# Mutating an antibody Fv against a Metamycoplasma Smr domain

The target was the Smr domain from Metamycoplasma: MFNNRLDLHGKDLNKATAAVLNKLFEFENDEYENILYIICGKGTGTLLLHVEELLEESNYKYYYDDKLSGFVISK

The starting antibody Fv was: VH: QITLKESGPTLVKPTQTLTLTCTVSGFSLTKRSVHWIRQPPGKALEWLGVIGLHGITFYNAAFMSRLTITKDNSKNQVVLTMNNMDPVDTATYYCARKSDEFFALLYWGQGTLVTVSS VL: DIQMTQSPSSLSASVGDRVTITCKASQDISNYLAWYQQKPGKAPKLLIYDATSRHTGVPDRFSGSGYGTDFTFTISSLQPEDIATYFCQQYLSAPYTFGQGTKLEIK

Predicted starting complex, target first:
């Protein structure tokens, strides 16, 4: 079952990259979920900025949600 | 060709506000973050802050109380504003961007020296 | 903040010498470390990224090694044009801190 939430708290940049790319692949192939949540945390901003760039390159629509400290992605 | 260029005043008096502009070319500010870094004469580089694709900012805590980074995507400009300048803020100020393939800062502006004195 | 302690602060060597500069991070930064060359009046130039990867166009005499907290930058055979200041930077976590630099001179 596709989980439409990815929590990146505490992951280093390499692990976060792999996790995001894999989740986007799963999301692309899921027929039922149209919304994906990626939670980055409020830390130093490194992870958030990195994820923002990955999502921009993916061509998915997305926005930052301050309450999540993360992103909401739609098909 | 990716370029960044800093512009603004070269001399600022103590207590005044510094405003520097980084003009970018060869990429869109909607696609890449831009960093500000400074280097006091003869000293180490100091990372000041970064502005993300949608305007989210992160600042070095040492400067956070007097530092603002903004941008205008349509003008290809990123603006550094630093309040209450002091002679210790005399430095060369750079804007920079990471590579497309790795996280290290690859593209740097030529830098602009800002002198803070009476 | 992650402190980067670089040594030595200055170094004088002869053409053809092997030069070694070290950086120590105050906490584990994995391989998120870059080495830069900076000549007077110029912006930093990236030489090594991810601790060991030479950036395109950088001569083979420049190399980096290390992982975690201890990192080494090496020039295998010093050339006259290598006169510069060299410094490391961590980019795991903001603020993205720099070493103090090593000023390299030729005897």
């Amino acid at each position: 079952m596709f989980n439409n939430r990815l929590d990146l708290h505490g992951k280093d940049l390499n692990k976060a990259t792999a996790a995001v790319l894999n989740k986007l692949f799963e999301f692309e192939n899921d027929e039922y979920e149209n919304i994906l949540y990626i939670i980055c945390g409020k830390g130093t901003g490194t992870l958030l900025l990195h994820v923002e760039e990955l999502l921009e390159e993916s061509n998915y629509k997305y926005y930052y949600d301050d309450k999540l400290s993360g992103f909401v992605i739609s098909k | 060709q990716i370029t960044l260029k800093e512009s603004g005043p070269t001399l600022v008096k103590p207590t005044q506000t510094l405003t520097l502009t980084c003009t970018v070319s060869g990429f869109s500010l909607t696609k890449r973050s831009v960093h500000w870094i400074r280097q006091p004469p003869g000293k180490a580089l100091e990372w000041l802050g970064v502005i993300g694709l949608h305007g989210i900012t992160f600042y070095n805590a040492a400067f956070m109380s007097r530092l603002t980074i903004t941008k205008d995507n349509s003008k290809n400009q990123v603006v550094l504003t630093m309040n209450n300048m002091d002679p210790v803020d005399t430095a060369t100020y750079y804007c920079a961007r990471k590579s497309d393939e790795f996280f290290a800062l690859l593209y740097w502006g030529q830098g602009t020296l800002v002198t803070v004195s009476s | 903040d992650i402190q980067m302690t670089q040594s030595p602060s200055s170094l004088s060597a002869s053409v053809g010498d092997r030069v070694t500069i070290t950086c120590k991070a105050s906490q584990d930064i994995s391989n998120y470390l870059a080495w830069y060359q900076q000549k007077p009046g110029k912006a930093p130039k990236l030489l090594i990224y991810d601790a060991t990867s030479r950036h395109t166009g950088v001569p083979d005499r420049f190399s980096g090694s290390g992982y975690g907290t201890d990192f080494t930058f090496t020039i295998s055979s010093l050339q006259p044009e290598d006169i510069a200041t060299y410094f490391c930077q961590q980019y795991l976590s903001a603020p993205y801190t720099f070493g103090q630099g090593t000023k390299l001179e030729i005897k």

All structures and binding effects described here were computed rather than measured.

## The heavy chain and the acidic helix face

The first variant carried H:L53Y (H: and L: mark the binder's heavy and light chains, target residues have no prefix, and each chain is numbered sequentially). In CDR-H2, H:L53 lay against E52, E53 and E56 and made a backbone hydrogen bond to E52. The predicted result was a large loss of binding relative to the starting design, which remained the reference. The variant could not be placed reliably on the target, so it is only a guess that tyrosine was too bulky.

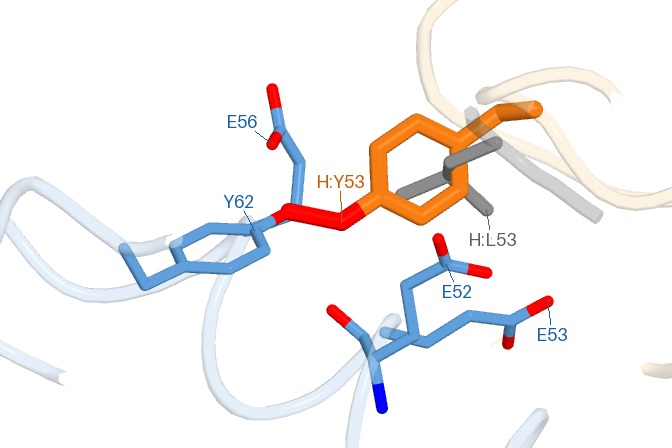
H:L53Y is shown near E52, E53, E56 and Y62, with the old side chain gray, the new one orange and target residues blue. Each close-up shows one of several predicted models, with close polar atoms joined by dashes; the discussion ignores those that don't recur across predictions.

H:K98R changed a CDR-H3 lysine that formed a salt bridge with E53. Carrying this mutation, the binder was essentially unchanged in predicted binding, and the reference kept its lysine. Arginine made the same salt bridge, which suggests that the two cations served equally well.

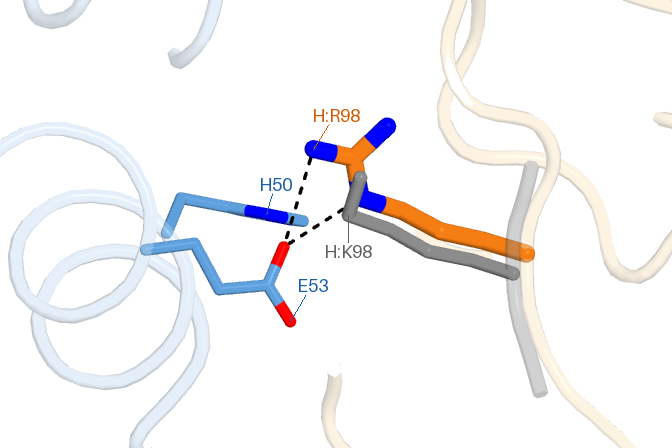
H:K98R is shown with target residues H50 and E53.

## Around L13 and T46

In H:F103K/L:S93K, lysines replaced a CDR-H3 phenylalanine that rested on L13 and H50 and a CDR-L3 serine that grazed T44 and T46. Given this pair, the binder was expected to bind worse than the reference, and neither mutation was kept. No dependable model of the complex emerged. A charge beside the nonpolar L13 may have been costly, but the two effects could not be separated.

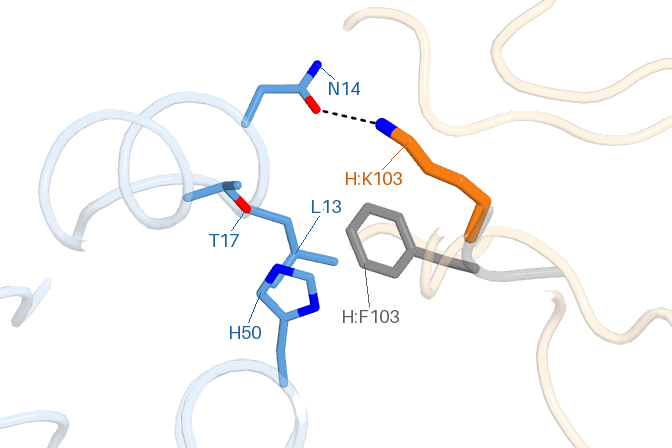
H:F103K is shown with target residues L13, N14, T17 and H50.

L:N31I/L:S93A altered two peripheral residues, L:N31 in slight contact with N14 and L:S93 with T44 and T46. Placed in the reference, the pair shifted predicted binding favorably, and this variant became the reference. L:I31 still only brushed N14, as L:A93 did T46. Elsewhere, H:F103 gained packing against T46 and L:L92 against L13, while H:K31 lost its packing and salt bridge with E56. The binder may have settled a little differently, although neither mutation could be credited alone.

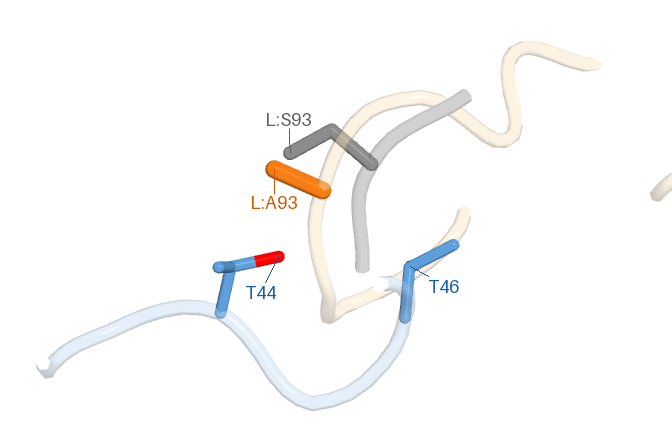
L:S93A is shown with target residues T44 and T46.

L:Y96F removed the hydroxyl from a CDR-L3 tyrosine that packed against T46 and hydrogen-bonded to its side chain and backbone. When binding was computed, the result was a loss relative to the reference, so tyrosine stayed. Phenylalanine scarcely reached T46, and H:F103 also lost its packing there. New contacts from L:S30 to D12 and from L:A93 to T44 apparently did not make up for the missing hydrogen bonds.

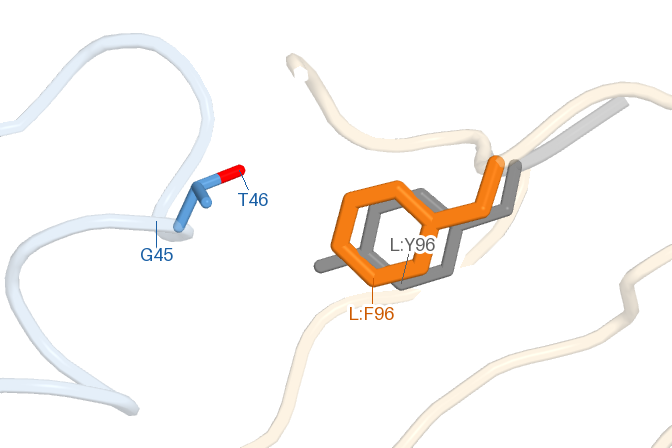
L:Y96F is shown with target residues G45 and T46.

L:Y32N shortened a CDR-L1 tyrosine that covered D12, L13 and N14, with hydrogen bonds to D12 and to the backbone of the other two. With asparagine, the binder was impaired in predicted binding, and the reference stood. L:N32 made only glancing contact with L13, and L:L92 no longer packed there. Asparagine can form hydrogen bonds, but it probably lacked the reach and broad surface of the ring.

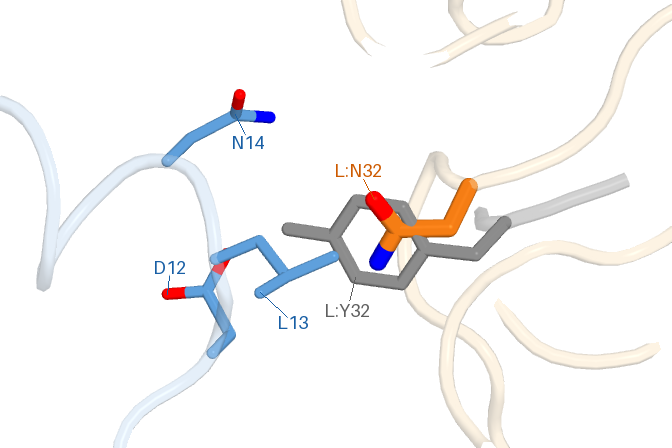
L:Y32N is shown with target residues D12, L13 and N14.

## Along the target from T44 to E53

H:K98H replaced the lysine that paired with E53. Given histidine, the binder was predicted to bind better, and the variant became the reference. H:H98 made a hydrogen bond to E53 in place of the salt bridge. L:S30 gained a hydrogen bond to D12 and L:A93 packed against T44, while H:F58 lost its packing with L48 and L:Y96 with T46. Since lysine and arginine had performed alike, a compact polar ring may have suited this site better than a long, flexible cation.

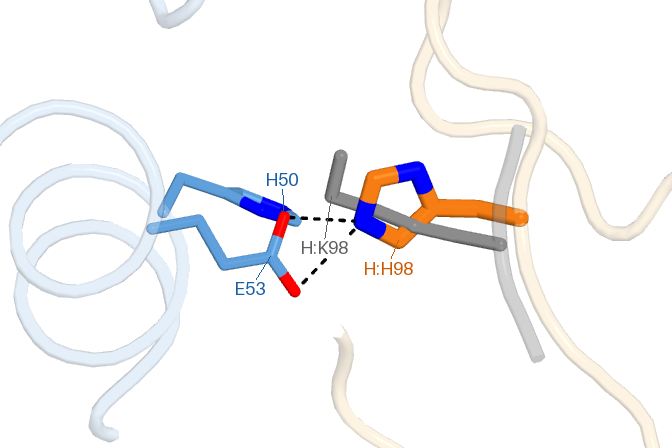
H:K98H is shown with target residues H50 and E53.

L:A94G removed the methyl group of a CDR-L3 alanine that lightly touched T44 and T46. In the reference, this mutation shifted computed binding unfavorably and was set aside. Glycine kept the same faint contacts and H:I56 gained packing against Y64, but L:L92 lost its backbone hydrogen bond to T46 and L:A93 its packing with T44. The greater backbone freedom of glycine may have loosened the loop.

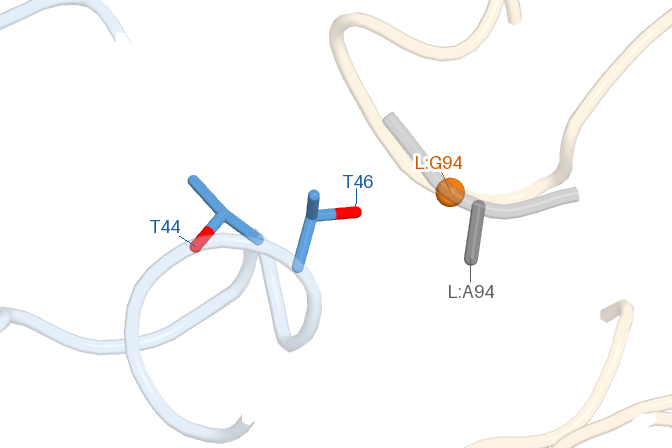
L:A94G is shown with target residues T44 and T46.

H:F58I changed a CDR-H2 phenylalanine that lay across T44, G45 and L49. The modelled result was a large loss of binding, and the reference was retained. Isoleucine still packed against G45 and L49 but not T44. L:Y96 regained packing with T46, and L:S30 lost its bond to D12. A flat ring probably fitted the exposed backbone at G45 better than a branched chain, though these modest changes did not fully explain so large an effect.

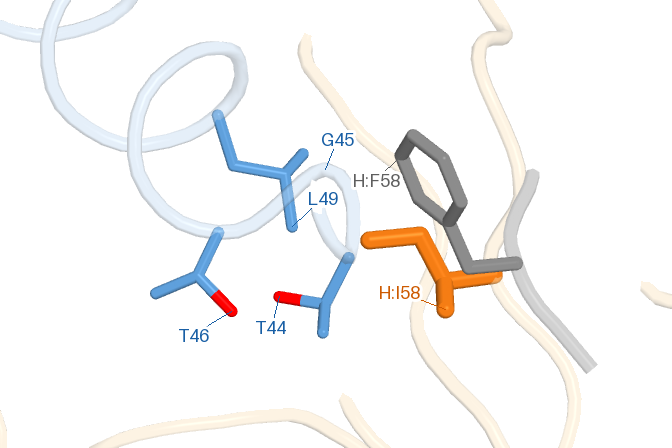
H:F58I is shown with target residues T44, G45, T46 and L49.

H:G52D/H:F103Y altered a CDR-H2 glycine at the edge of L49 and E52, together with the phenylalanine on L13 and H50. Carrying both, the binder was severely impaired in predicted binding, and neither was adopted. Its position on the target was uncertain. Aspartate might have been repelled by E52, or the added hydroxyl might have lacked room, but neither mutation was examined alone.

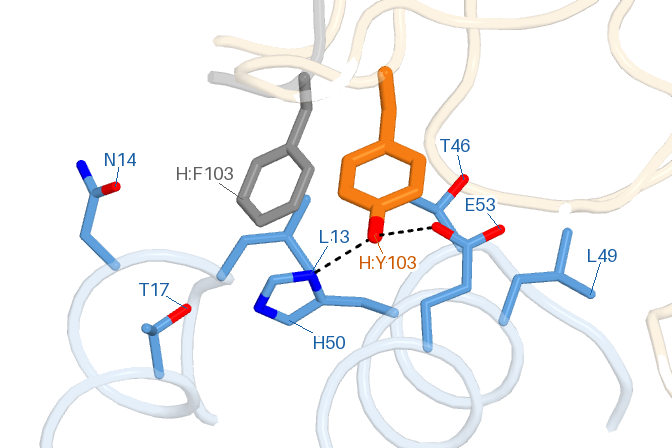
H:F103Y is shown with target residues including L13, T46, L49 and H50.

H:F103D put a short acid in place of the ring that contacted L13 and H50. With this mutation, the binder was expected to bind far worse than the reference, so phenylalanine stayed. Aspartate hydrogen-bonded to H50 but packed against neither residue. Added packing by H:I56, H:F58 and L:Y96 did not compensate, suggesting that this site needed a large nonpolar surface.

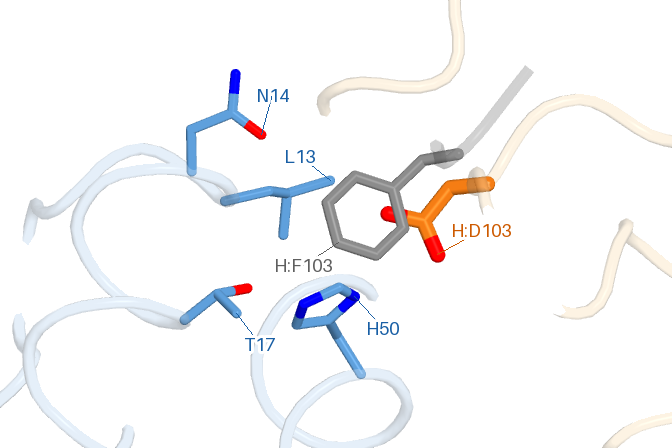
H:F103D is shown with target residues L13, N14, T17 and H50.

H:F58Q/L:Y96L removed two rings, the first lying on T44, G45 and L49 and the second hydrogen-bonded through its hydroxyl to T46. Introduced into the reference, the pair lowered predicted binding sharply and was dropped. Both new side chains only skimmed those partners, and L:A93 lost its packing with T44, although H:I56 gained some with Y64. Thinner coverage from T44 to L49 was the likely cause, with each mutation's share unknown.

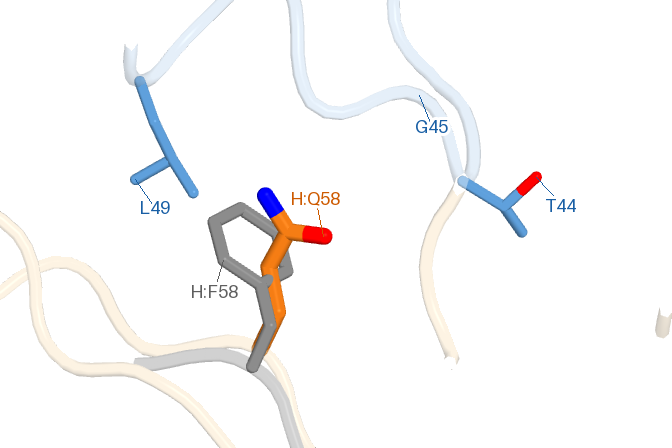
H:F58Q is shown with target residues T44, G45 and L49.

H:F103T exchanged the phenylalanine on L13 and H50 for a small, uncharged residue. The computed result was a large loss of binding, leaving the reference as it was. Threonine made no lasting target contact. H:H54 traded packing for a hydrogen bond at E52, and H:I56 and H:F58 gained packing with Y64 and L48, respectively. Because both threonine and aspartate were so costly, the missing ring seemed a better explanation than charge alone.

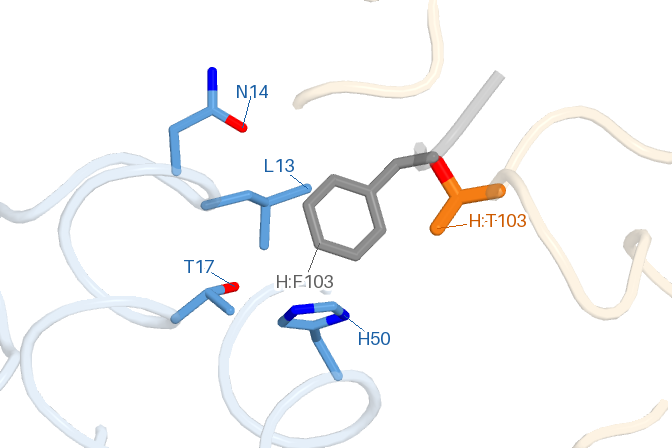
H:F103T is shown with target residues L13, N14, T17 and H50.

L:A94Y enlarged the alanine that sat at the fringe of T44 and T46. Carrying tyrosine, the binder was improved in predicted binding and became the reference. L:Y94 packed against G45, T46 and L49, while H:R32 gained a salt bridge to E53 and H:I56 packed against L49. The ring probably filled space that alanine and glycine had left empty, outweighing the loss of L:A93 packing at T44 and of the L:Y96 hydrogen bond to T46.

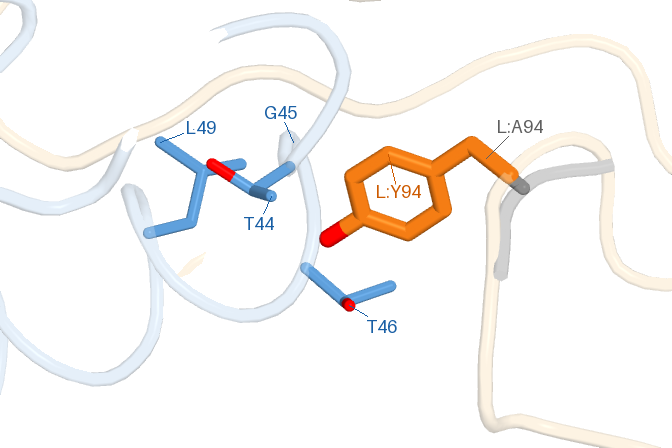
L:A94Y is shown with target residues T44, G45, T46 and L49.

H:F58T replaced the phenylalanine that now rested on G45 and L49. Given threonine, the binder was predicted to bind far worse than the reference, and the mutation was discarded. H:T58 had no stable contact with the target. The salt bridge from H:R32 to E53 and the packing of L:L92 against L13 disappeared, though L:A93 returned to T44. Even with L:Y94 on the same patch, the heavy-chain ring appeared necessary.

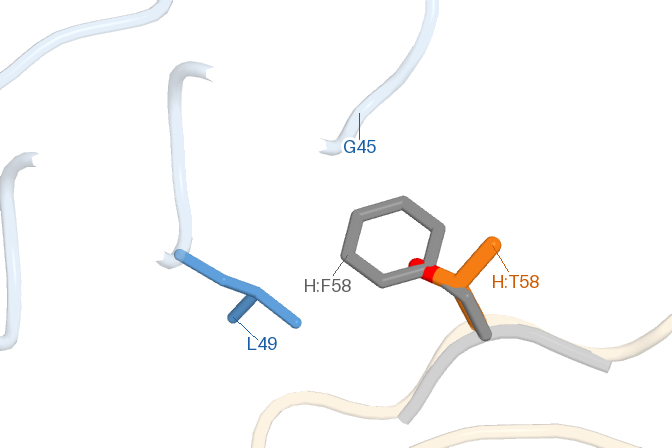
H:F58T is shown with target residues G45 and L49.

## CDR-H1 at E57 and CDR-L3 at L13

H:K31R changed a CDR-H1 lysine that was only marginally in contact with E53, E56 and E57. Placed in the reference, it left predicted binding about where it was and was not carried forward. Arginine did form a salt bridge with E57. Such a pair at the rim may have added little because water competes for both charges.

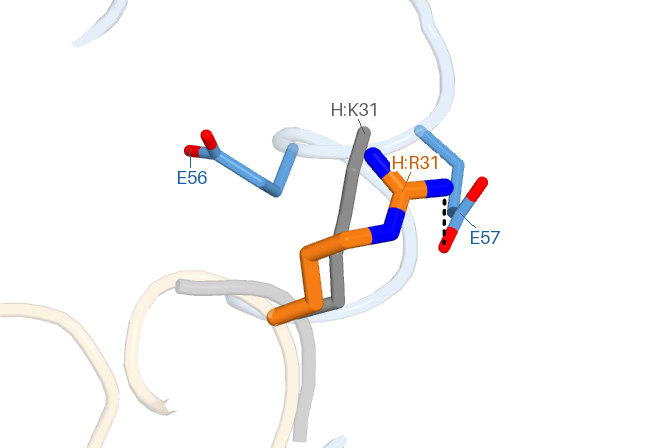
H:K31R is shown with target residues E56 and E57.

H:R32H/H:L106D replaced a CDR-H1 arginine that formed salt bridges with E53 and E57, and a CDR-H3 leucine with no persistent target contact. The predicted result was a large loss of binding, and the reference was kept. The complex could not be modelled with confidence. Histidine may have given up the salt bridges, aspartate may have disturbed the support of CDR-H3, or both may have contributed.

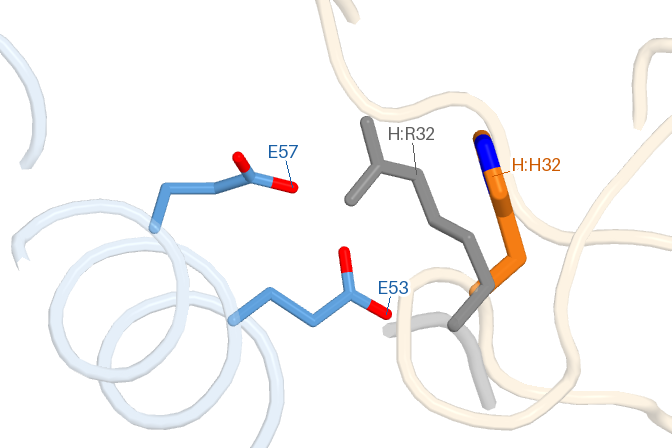
H:R32H is shown near target residues E53 and E57, with the variant superimposed on the pose of the reference.

L:L92S changed a CDR-L3 leucine that leaned on L13 and made a backbone hydrogen bond to T46. With serine, the binder was about unchanged in computed binding, and the reference kept leucine. Serine preserved the hydrogen bond but lost the packing, suggesting that the leucine side chain contributed little.

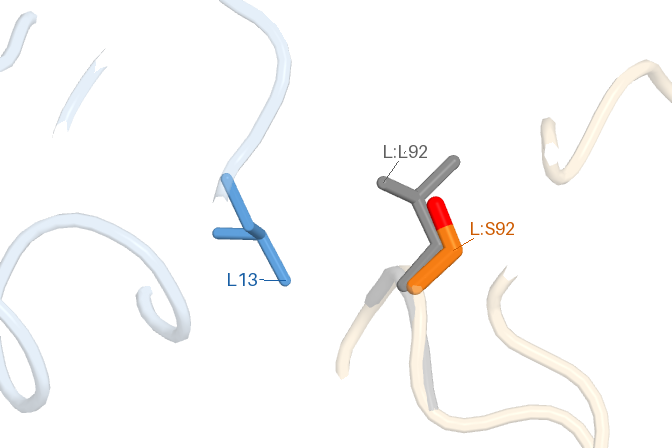
L:L92S is shown with target residue L13.

## The whole interface

The best design carried H:K98H/L:N31I/L:S93A/L:A94Y. It was predicted to bind far better than the starting Fv, and its interface was modelled with confidence.

Its sequence was: VH: QITLKESGPTLVKPTQTLTLTCTVSGFSLTKRSVHWIRQPPGKALEWLGVIGLHGITFYNAAFMSRLTITKDNSKNQVVLTMNNMDPVDTATYYCARHSDEFFALLYWGQGTLVTVSS VL: DIQMTQSPSSLSASVGDRVTITCKASQDISIYLAWYQQKPGKAPKLLIYDATSRHTGVPDRFSGSGYGTDFTFTISSLQPEDIATYFCQQYLAYPYTFGQGTKLEIK

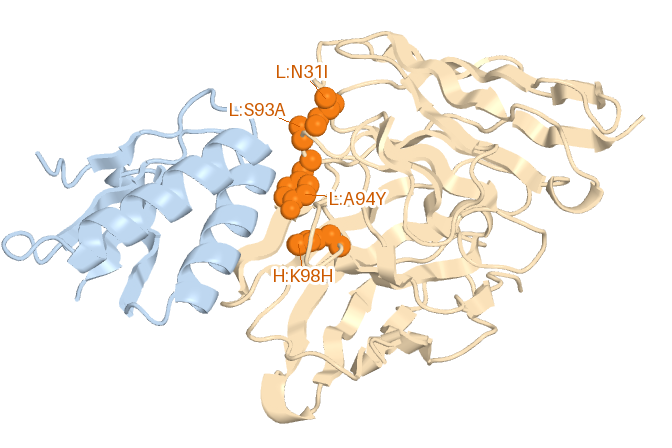
The final complex is shown with the target pale blue, the binder pale orange and the side chains that differ from the start as orange spheres.

The predictions favored aromatic side chains on two patches of the target. Around L13, H:F103 packed against L13 and H50, while L:Y32 combined packing with hydrogen bonds from D12 to N14. Around G45 and L49, the preferred residues were H:F58 and L:Y94. The neighboring T46 took a backbone hydrogen bond from position L:92, where leucine and serine served about equally. Tyrosine was preferred to phenylalanine at L:96, although its hydrogen bond was absent from the final design. L:I31 and L:A93 were supported only as a pair.

Along the acidic face, the models favored histidine over lysine or arginine at H:98, opposite E53. The final design also retained H:R32 against E53 and E57, H:S33 hydrogen-bonded to E53, H:L53 across E52, E53 and E56, and H:H54 against E52 and Y62. Of these retained residues, only H:L53 was mutated alone. An extra salt bridge from H:31 brought no clear benefit.

The changes to avoid, according to the predictions, were nonaromatic residues at H:58, H:103 or L:32, glycine at L:94 and tyrosine at H:53. Every variant that introduced an aspartate also had far worse predicted binding, although each of them changed H:F103 or H:R32 in the process.